# Shaping a minibinder against a Schlafen-like helicase domain

The target was a bacterial Schlafen group 3-like DNA/RNA helicase domain-containing protein.

Target sequence: MGKGSERIGLVASSNAIRLKPEGIFVKGEIDPIYWFLKDKNDIRSSHYLEDVATEFDVQGLEIDWVGVCWDANFRFENGEWITYNFSGSKWQSVRDLERQKYIANSYRVLLTRGRQGVVIFVPEGDDADLTRPSSFYDGIYEFLKSCGIEEI

Starting binder: MSVKEKFEKLKEELEKRDINVEIELVGKFIHVEYPDDGAHFFIPVEKGIEILPNGLSPIDKKKMKRVVKILRKI

All structures and outcomes here were computed: a prediction, not an assay, decided each result.

## The paired strand and its neighbours

Were the binder to take on alanine in place of Glu50, the predicted result would be a large improvement in binding. This fourth-strand position paired its backbone with the target's Glu150, bringing two negative charges together. Alanine kept that hydrogen bond and the contact with target Ile152, so the gain probably came from relieving repulsion. This design became the reference, the best so far and the basis for the next step.

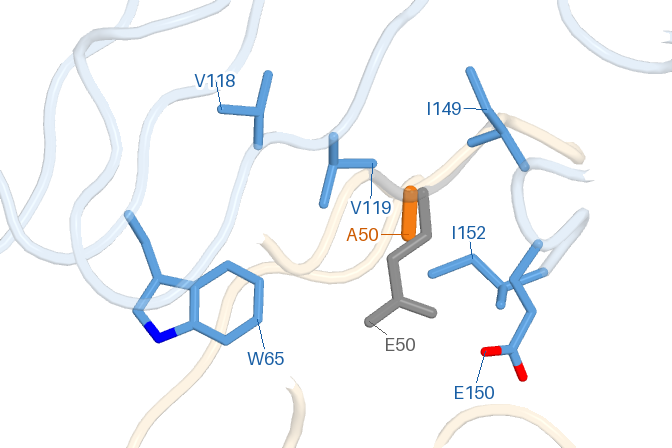
Alanine (orange) in place of Glu50 (gray), with target residues including Glu150 and Ile152 in blue. The close-ups each come from a single predicted structure, whose polar contacts are dashed; the discussion ignores those that don't recur across predictions.

Engineered into the reference, phenylalanine in place of Leu56 preserved predicted binding. Either side chain at this loop position lay against the target's Trp65, and the aromatic ring apparently offered little extra. The reference stayed unchanged.

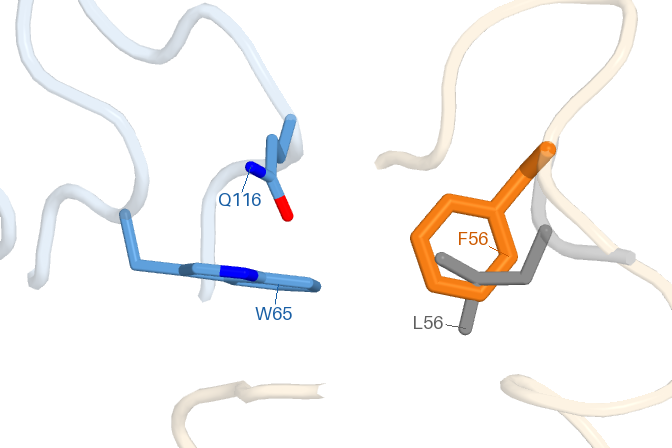
Phenylalanine in place of Leu56, with target Trp65 and Gln116.

The binder with tyrosine in place of Lys61 was predicted to grip the target far less tightly. Lysine, on the second helix, had formed a salt bridge with target Glu150. Tyrosine touched and hydrogen-bonded to the same glutamate, but a neutral hydroxyl was probably a poor replacement for a positive charge.

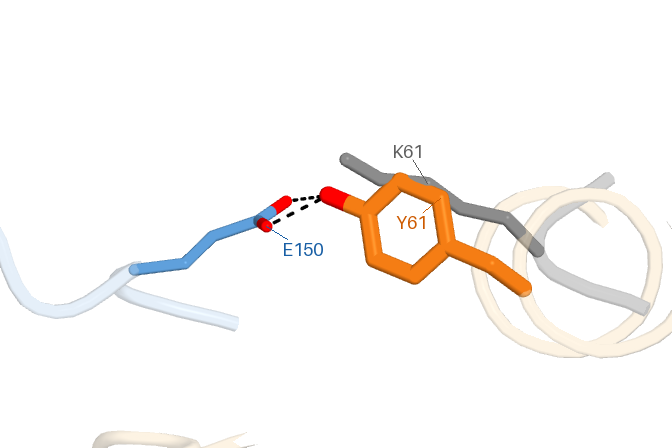
Tyrosine in place of Lys61, with target Glu150.

With methionine in place of Phe42 and tryptophan in place of Ile49, the computed result was a loss of binding. On the third strand, methionine kept most of phenylalanine's partners but lost target Gly67. On the fourth, tryptophan reached target Val122 and Glu151 while giving up Lys145. This step could not separate their effects.

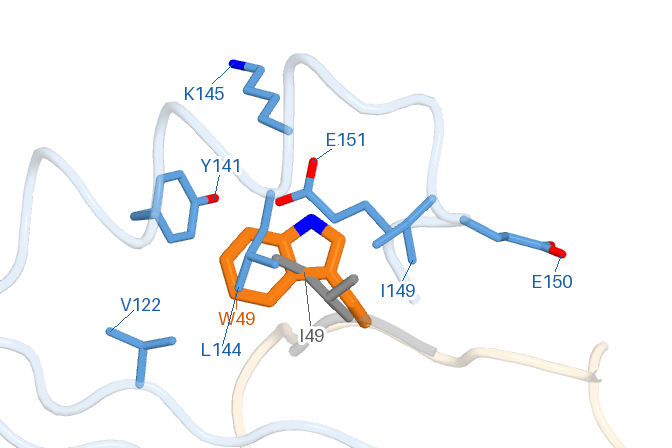
Tryptophan in place of Ile49, with target Val122, Tyr141, Leu144 and Glu151.

Introducing lysine in place of Arg72 greatly loosened predicted binding. Arginine had hydrogen-bonded from the second helix to the backbone of Ile152, the last residue of the target chain. The variant could not be placed reliably, leaving no new contacts to interpret. Since the charge was retained, arginine's reach or its forked hydrogen-bonding group may have mattered.

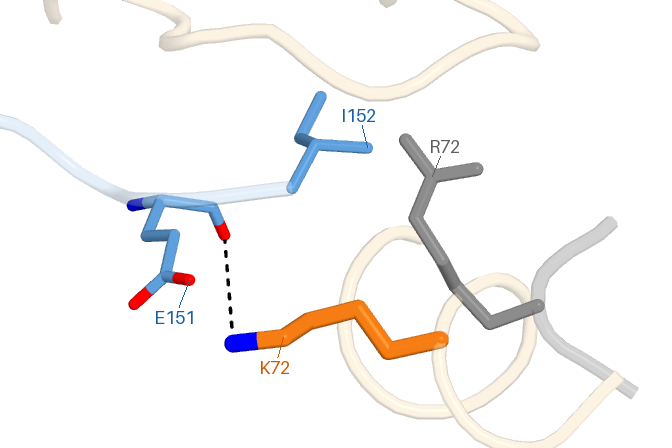
Lysine in place of Arg72, with target Glu151 and Ile152.

## The hydrophobic patches and their rim

The form with methionine in place of Phe29 had a far weaker modelled grip. From the second strand, the ring had covered target Leu10, Gly67, Val119, Ile120 and Phe121. Methionine retained only Leu10 and Phe121, and the salt bridge from binder Glu33 to target Arg7 also disappeared. A flexible chain seemed unable to fill this nonpolar patch as the flat ring had.

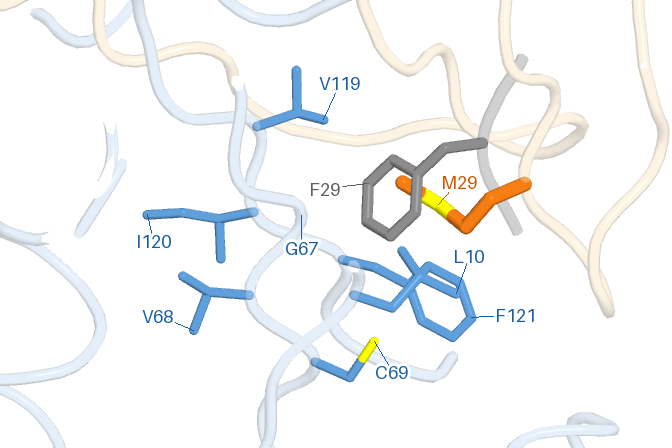
Methionine in place of Phe29, with target Leu10, Gly67, Val119 and Phe121.

Given leucine in place of Ile49 and phenylalanine in place of Leu56, the binder showed an improvement in predicted binding. Leucine kept the backbone bond to target Ile120 and the packing against Ile120, Tyr141, Leu144, Lys145 and Ile149, and added Glu151. Phenylalanine again rested on target Trp65. Because it had been neutral alone, leucine's different branching was the likelier source of the gain, though the two might have cooperated. Both were carried into the new reference.

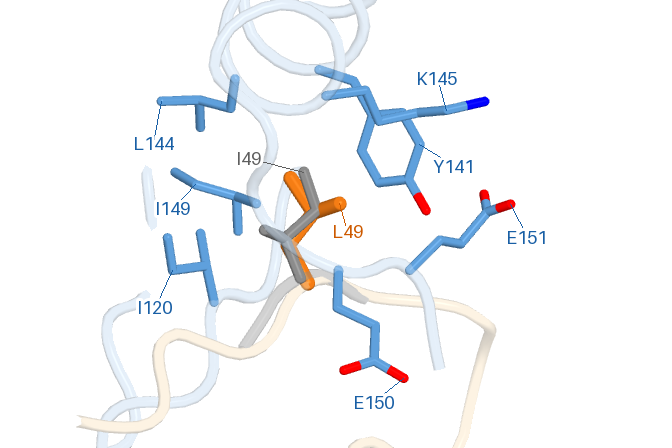
Leucine in place of Ile49, with target Ile120, Tyr141, Leu144 and Glu151.

Built into this reference, tyrosine in place of His40 loosened computed binding. The third-strand histidine had touched target Arg7, Asp64 and Trp65, with a hydrogen bond to Asp64 and a backbone bond to Trp65. Tyrosine kept all of these and added a hydrogen bond to target Gln116, so the contacts did not explain the loss.

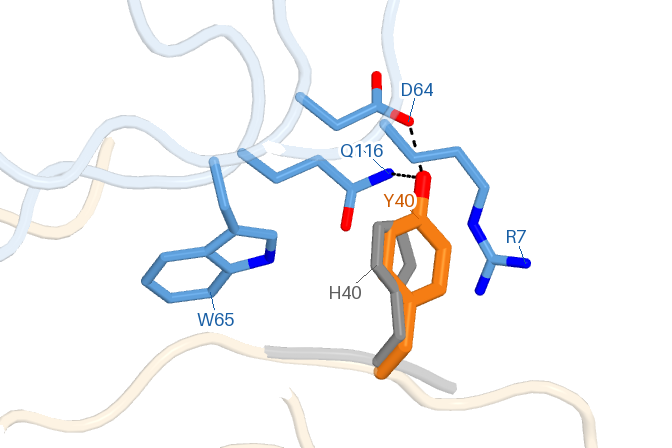
Tyrosine in place of His40, with target Arg7, Asp64, Trp65 and Gln116.

The variant with glutamine in place of Phe29 was expected to hold the target far less tightly. Of the ring's target partners only Phe121 remained, and the binder shifted position. A polar amide probably suited this greasy surface poorly and, like methionine, lacked the ring's shape.

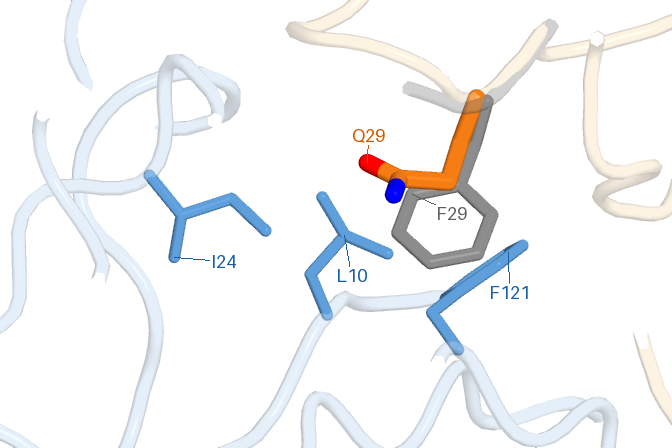
Glutamine in place of Phe29, with target Leu10, Ile24 and Phe121 and the old binder overlaid on the new pose.

Were the binder to carry leucine in place of Phe42 and phenylalanine in place of Met64, the predicted result would be a large loss of binding. Position 42 gave up target Ile8, Trp65, Val66, Gly67 and Val119, touching only the target's own Leu49. On the second helix, position 64 kept target Trp65 and added Ile152. The vacated patch was a plausible cause, but neither substitution was tested alone.

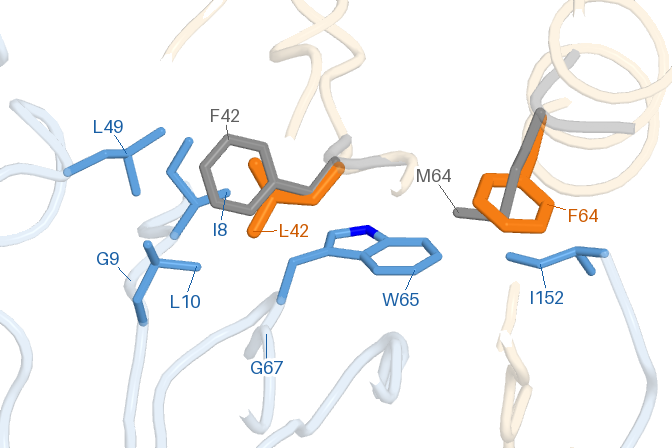
Leucine in place of Phe42 and phenylalanine in place of Met64, with target Leu49, Trp65 and Ile152 and the old binder overlaid on the new pose.

Together, isoleucine in place of the binder's Leu49 and leucine in place of Met64 loosened modelled binding. Isoleucine lost target Lys145 and Glu151, while position 64 still met target Trp65. This fitted a preference for leucine at position 49, although the helix substitution could also have contributed.

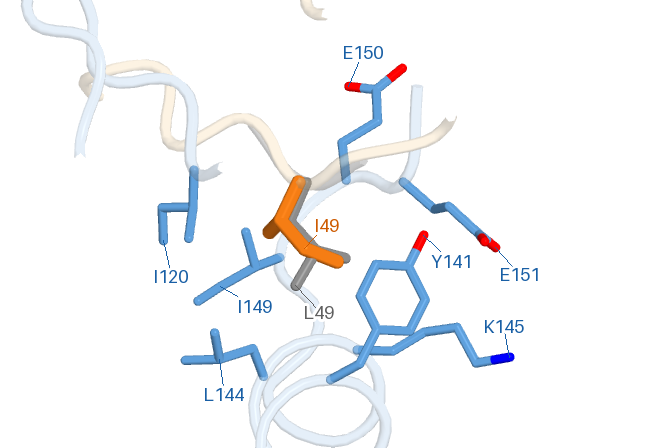
Isoleucine in place of binder Leu49, with target Tyr141, Leu144, Lys145 and Glu151.

With methionine in place of Phe42 as its only change, the binder had a far weaker predicted grip. Unlike in the earlier paired step, methionine left all of the ring's partners, settling against target Leu10 and Leu49. Binder His40 also stopped packing against target Trp65. Being hydrophobic was apparently not enough to hold this position in place.

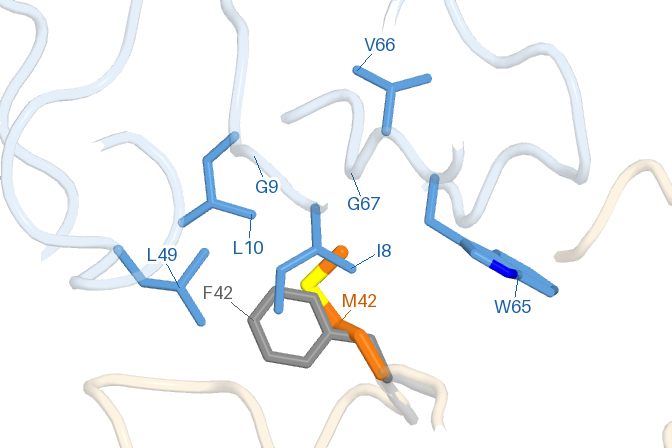
Methionine in place of Phe42, with target Leu10, Leu49 and Trp65 and the old binder overlaid on the new pose.

## The central strands and the flanking helix

For tyrosine in place of Phe29 with leucine in place of Arg72, the computed result was a large loss of binding. No dependable arrangement of the complex emerged. Tyrosine brought a hydroxyl to a position facing nonpolar residues, and leucine's side chain could not hydrogen-bond to target Ile152, so either might have been responsible.

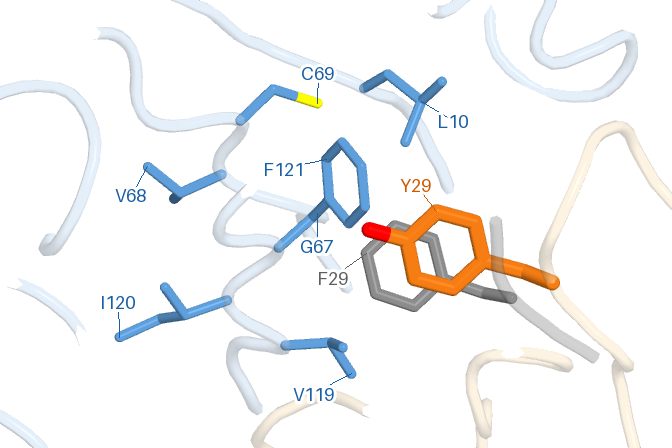
Tyrosine in place of Phe29, with target Leu10, Gly67, Val119 and Phe121.

Engineered into the reference, phenylalanine in place of His31 and arginine in place of Lys61 weakened predicted binding. On the second strand, phenylalanine kept target Ile8 and added Arg7, while the new arginine preserved the salt bridge to target Glu150. Binder His40 lost its packing on target Trp65, but the contacts offered no clear explanation.

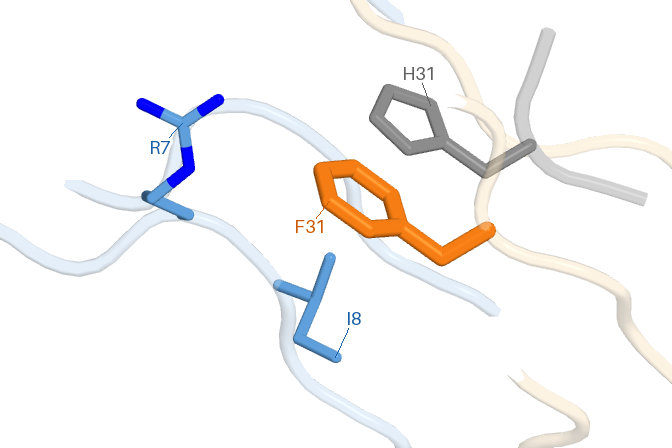
Phenylalanine in place of His31, with target Arg7 and Ile8.

The form with phenylalanine in place of Pro44 and histidine in place of Arg72 was predicted to grip far less tightly. On the third strand, position 44 kept target Val119 and traded Ile152 for Phe121, while binder Phe42 lost Val119. Histidine still bonded to the backbone of target Ile152. The bulky phenylalanine may have disturbed nearby packing, or histidine may have replaced arginine poorly.

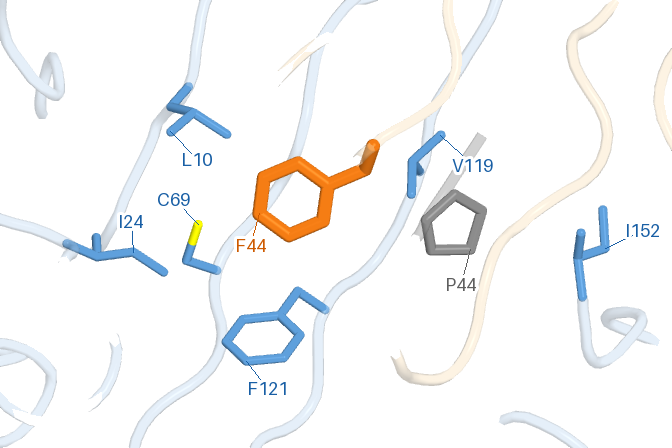
Phenylalanine in place of Pro44, with target Val119, Phe121 and Ile152.

Taking on tyrosine in place of Phe42 and glutamate in place of Ala50 brought a large loss of modelled binding. Tyrosine hydrogen-bonded to the backbone of target Glu6 and Ile8 and left Val66, Gly67 and Val119, perhaps drawn away by its hydroxyl. Glutamate kept the backbone bond to target Glu150 but restored the charge removed in the first step. Both could have contributed.

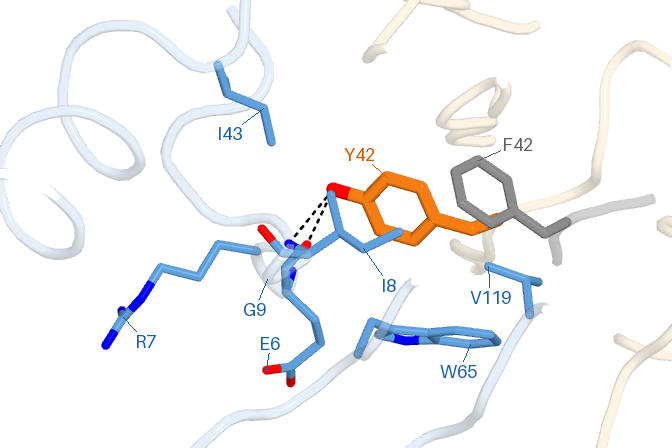
Tyrosine in place of Phe42, with target Glu6, Arg7, Ile8 and Trp65.

Introduced alone, isoleucine in place of Phe42 preserved predicted binding. It lost target Val66 and Gly67 but held Ile8, Trp65 and Val119, while binder Val26 picked up target Ile8 and Leu10. A ring therefore seemed dispensable, perhaps because isoleucine's branched shape stayed seated on the patch. The reference kept its phenylalanine.

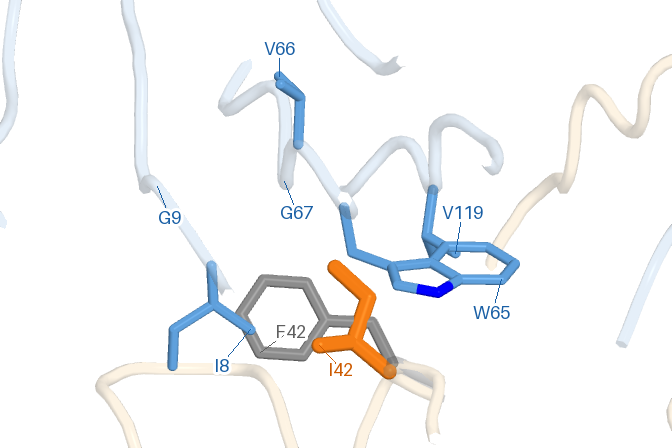
Isoleucine in place of Phe42, with target Ile8, Trp65 and Val119.

The binder with glutamine in place of His40 and alanine in place of Gly48 had a far weaker computed grip. Its position on the target was too uncertain to read contacts from. Glycine, on the fourth strand, had paired its backbone with target Ile152, where a methyl group might not fit. Glutamine might instead have disrupted histidine's bond to target Asp64.

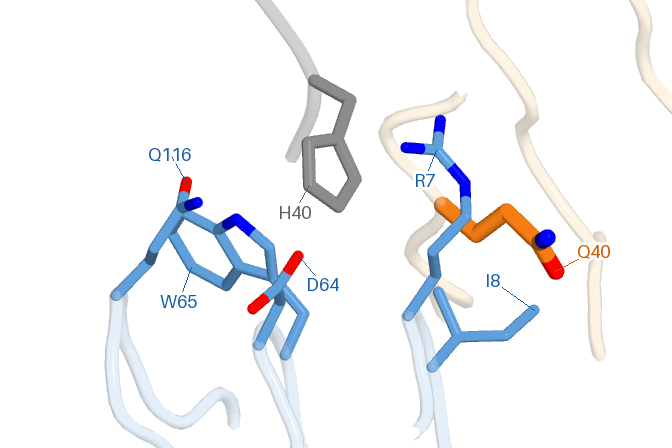
Glutamine in place of His40, overlaid on the earlier design's pose, with target Arg7, Asp64 and Trp65.

## The whole interface

The best design combined alanine in place of Glu50, leucine in place of Ile49 and phenylalanine in place of Leu56. It was predicted to bind far better than the start, with a confidently modelled interface.

Final binder: MSVKEKFEKLKEELEKRDINVEIELVGKFIHVEYPDDGAHFFIPVEKGLAILPNGFSPIDKKKMKRVVKILRKI

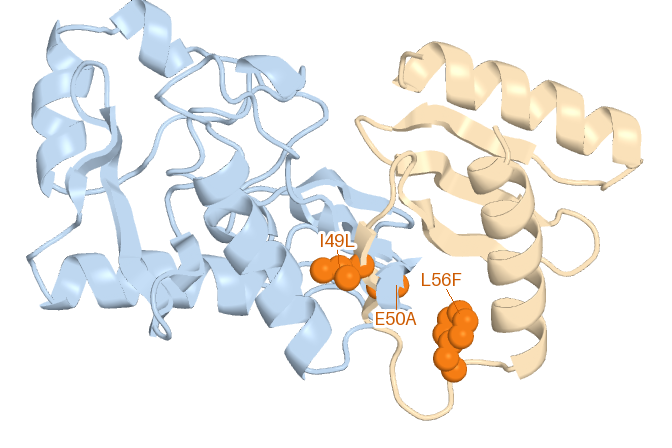
The final complex, with the target pale blue, the binder pale orange and the side chains changed from the start as orange spheres.

The predictions favored a binder whose residues 48 to 51 paired their backbone with the target's. Leucine suited position 49, against target Tyr141 and Leu144. Near target Glu150, they favored a small neutral residue at 50 and a positive lysine at 61. Across the target's nonpolar strands, they preferred phenylalanine at 29 and phenylalanine or isoleucine at 42, while leucine or phenylalanine served at 56, beside target Trp65. Histidine at 40 and arginine at 72 were worth keeping, with their hydrogen bonds to target Asp64 and Ile152, respectively.

The predictions argued against glutamate at 50, flexible or polar replacements at 29, methionine at 42, tyrosine at 40 or 61, and lysine at 72. Changes at 31, 44, 48 and 64 appeared only in pairs that fared worse, so their individual preferences remained open. Overall, matching shape and charge seemed to matter more than adding bulk or extra contacts.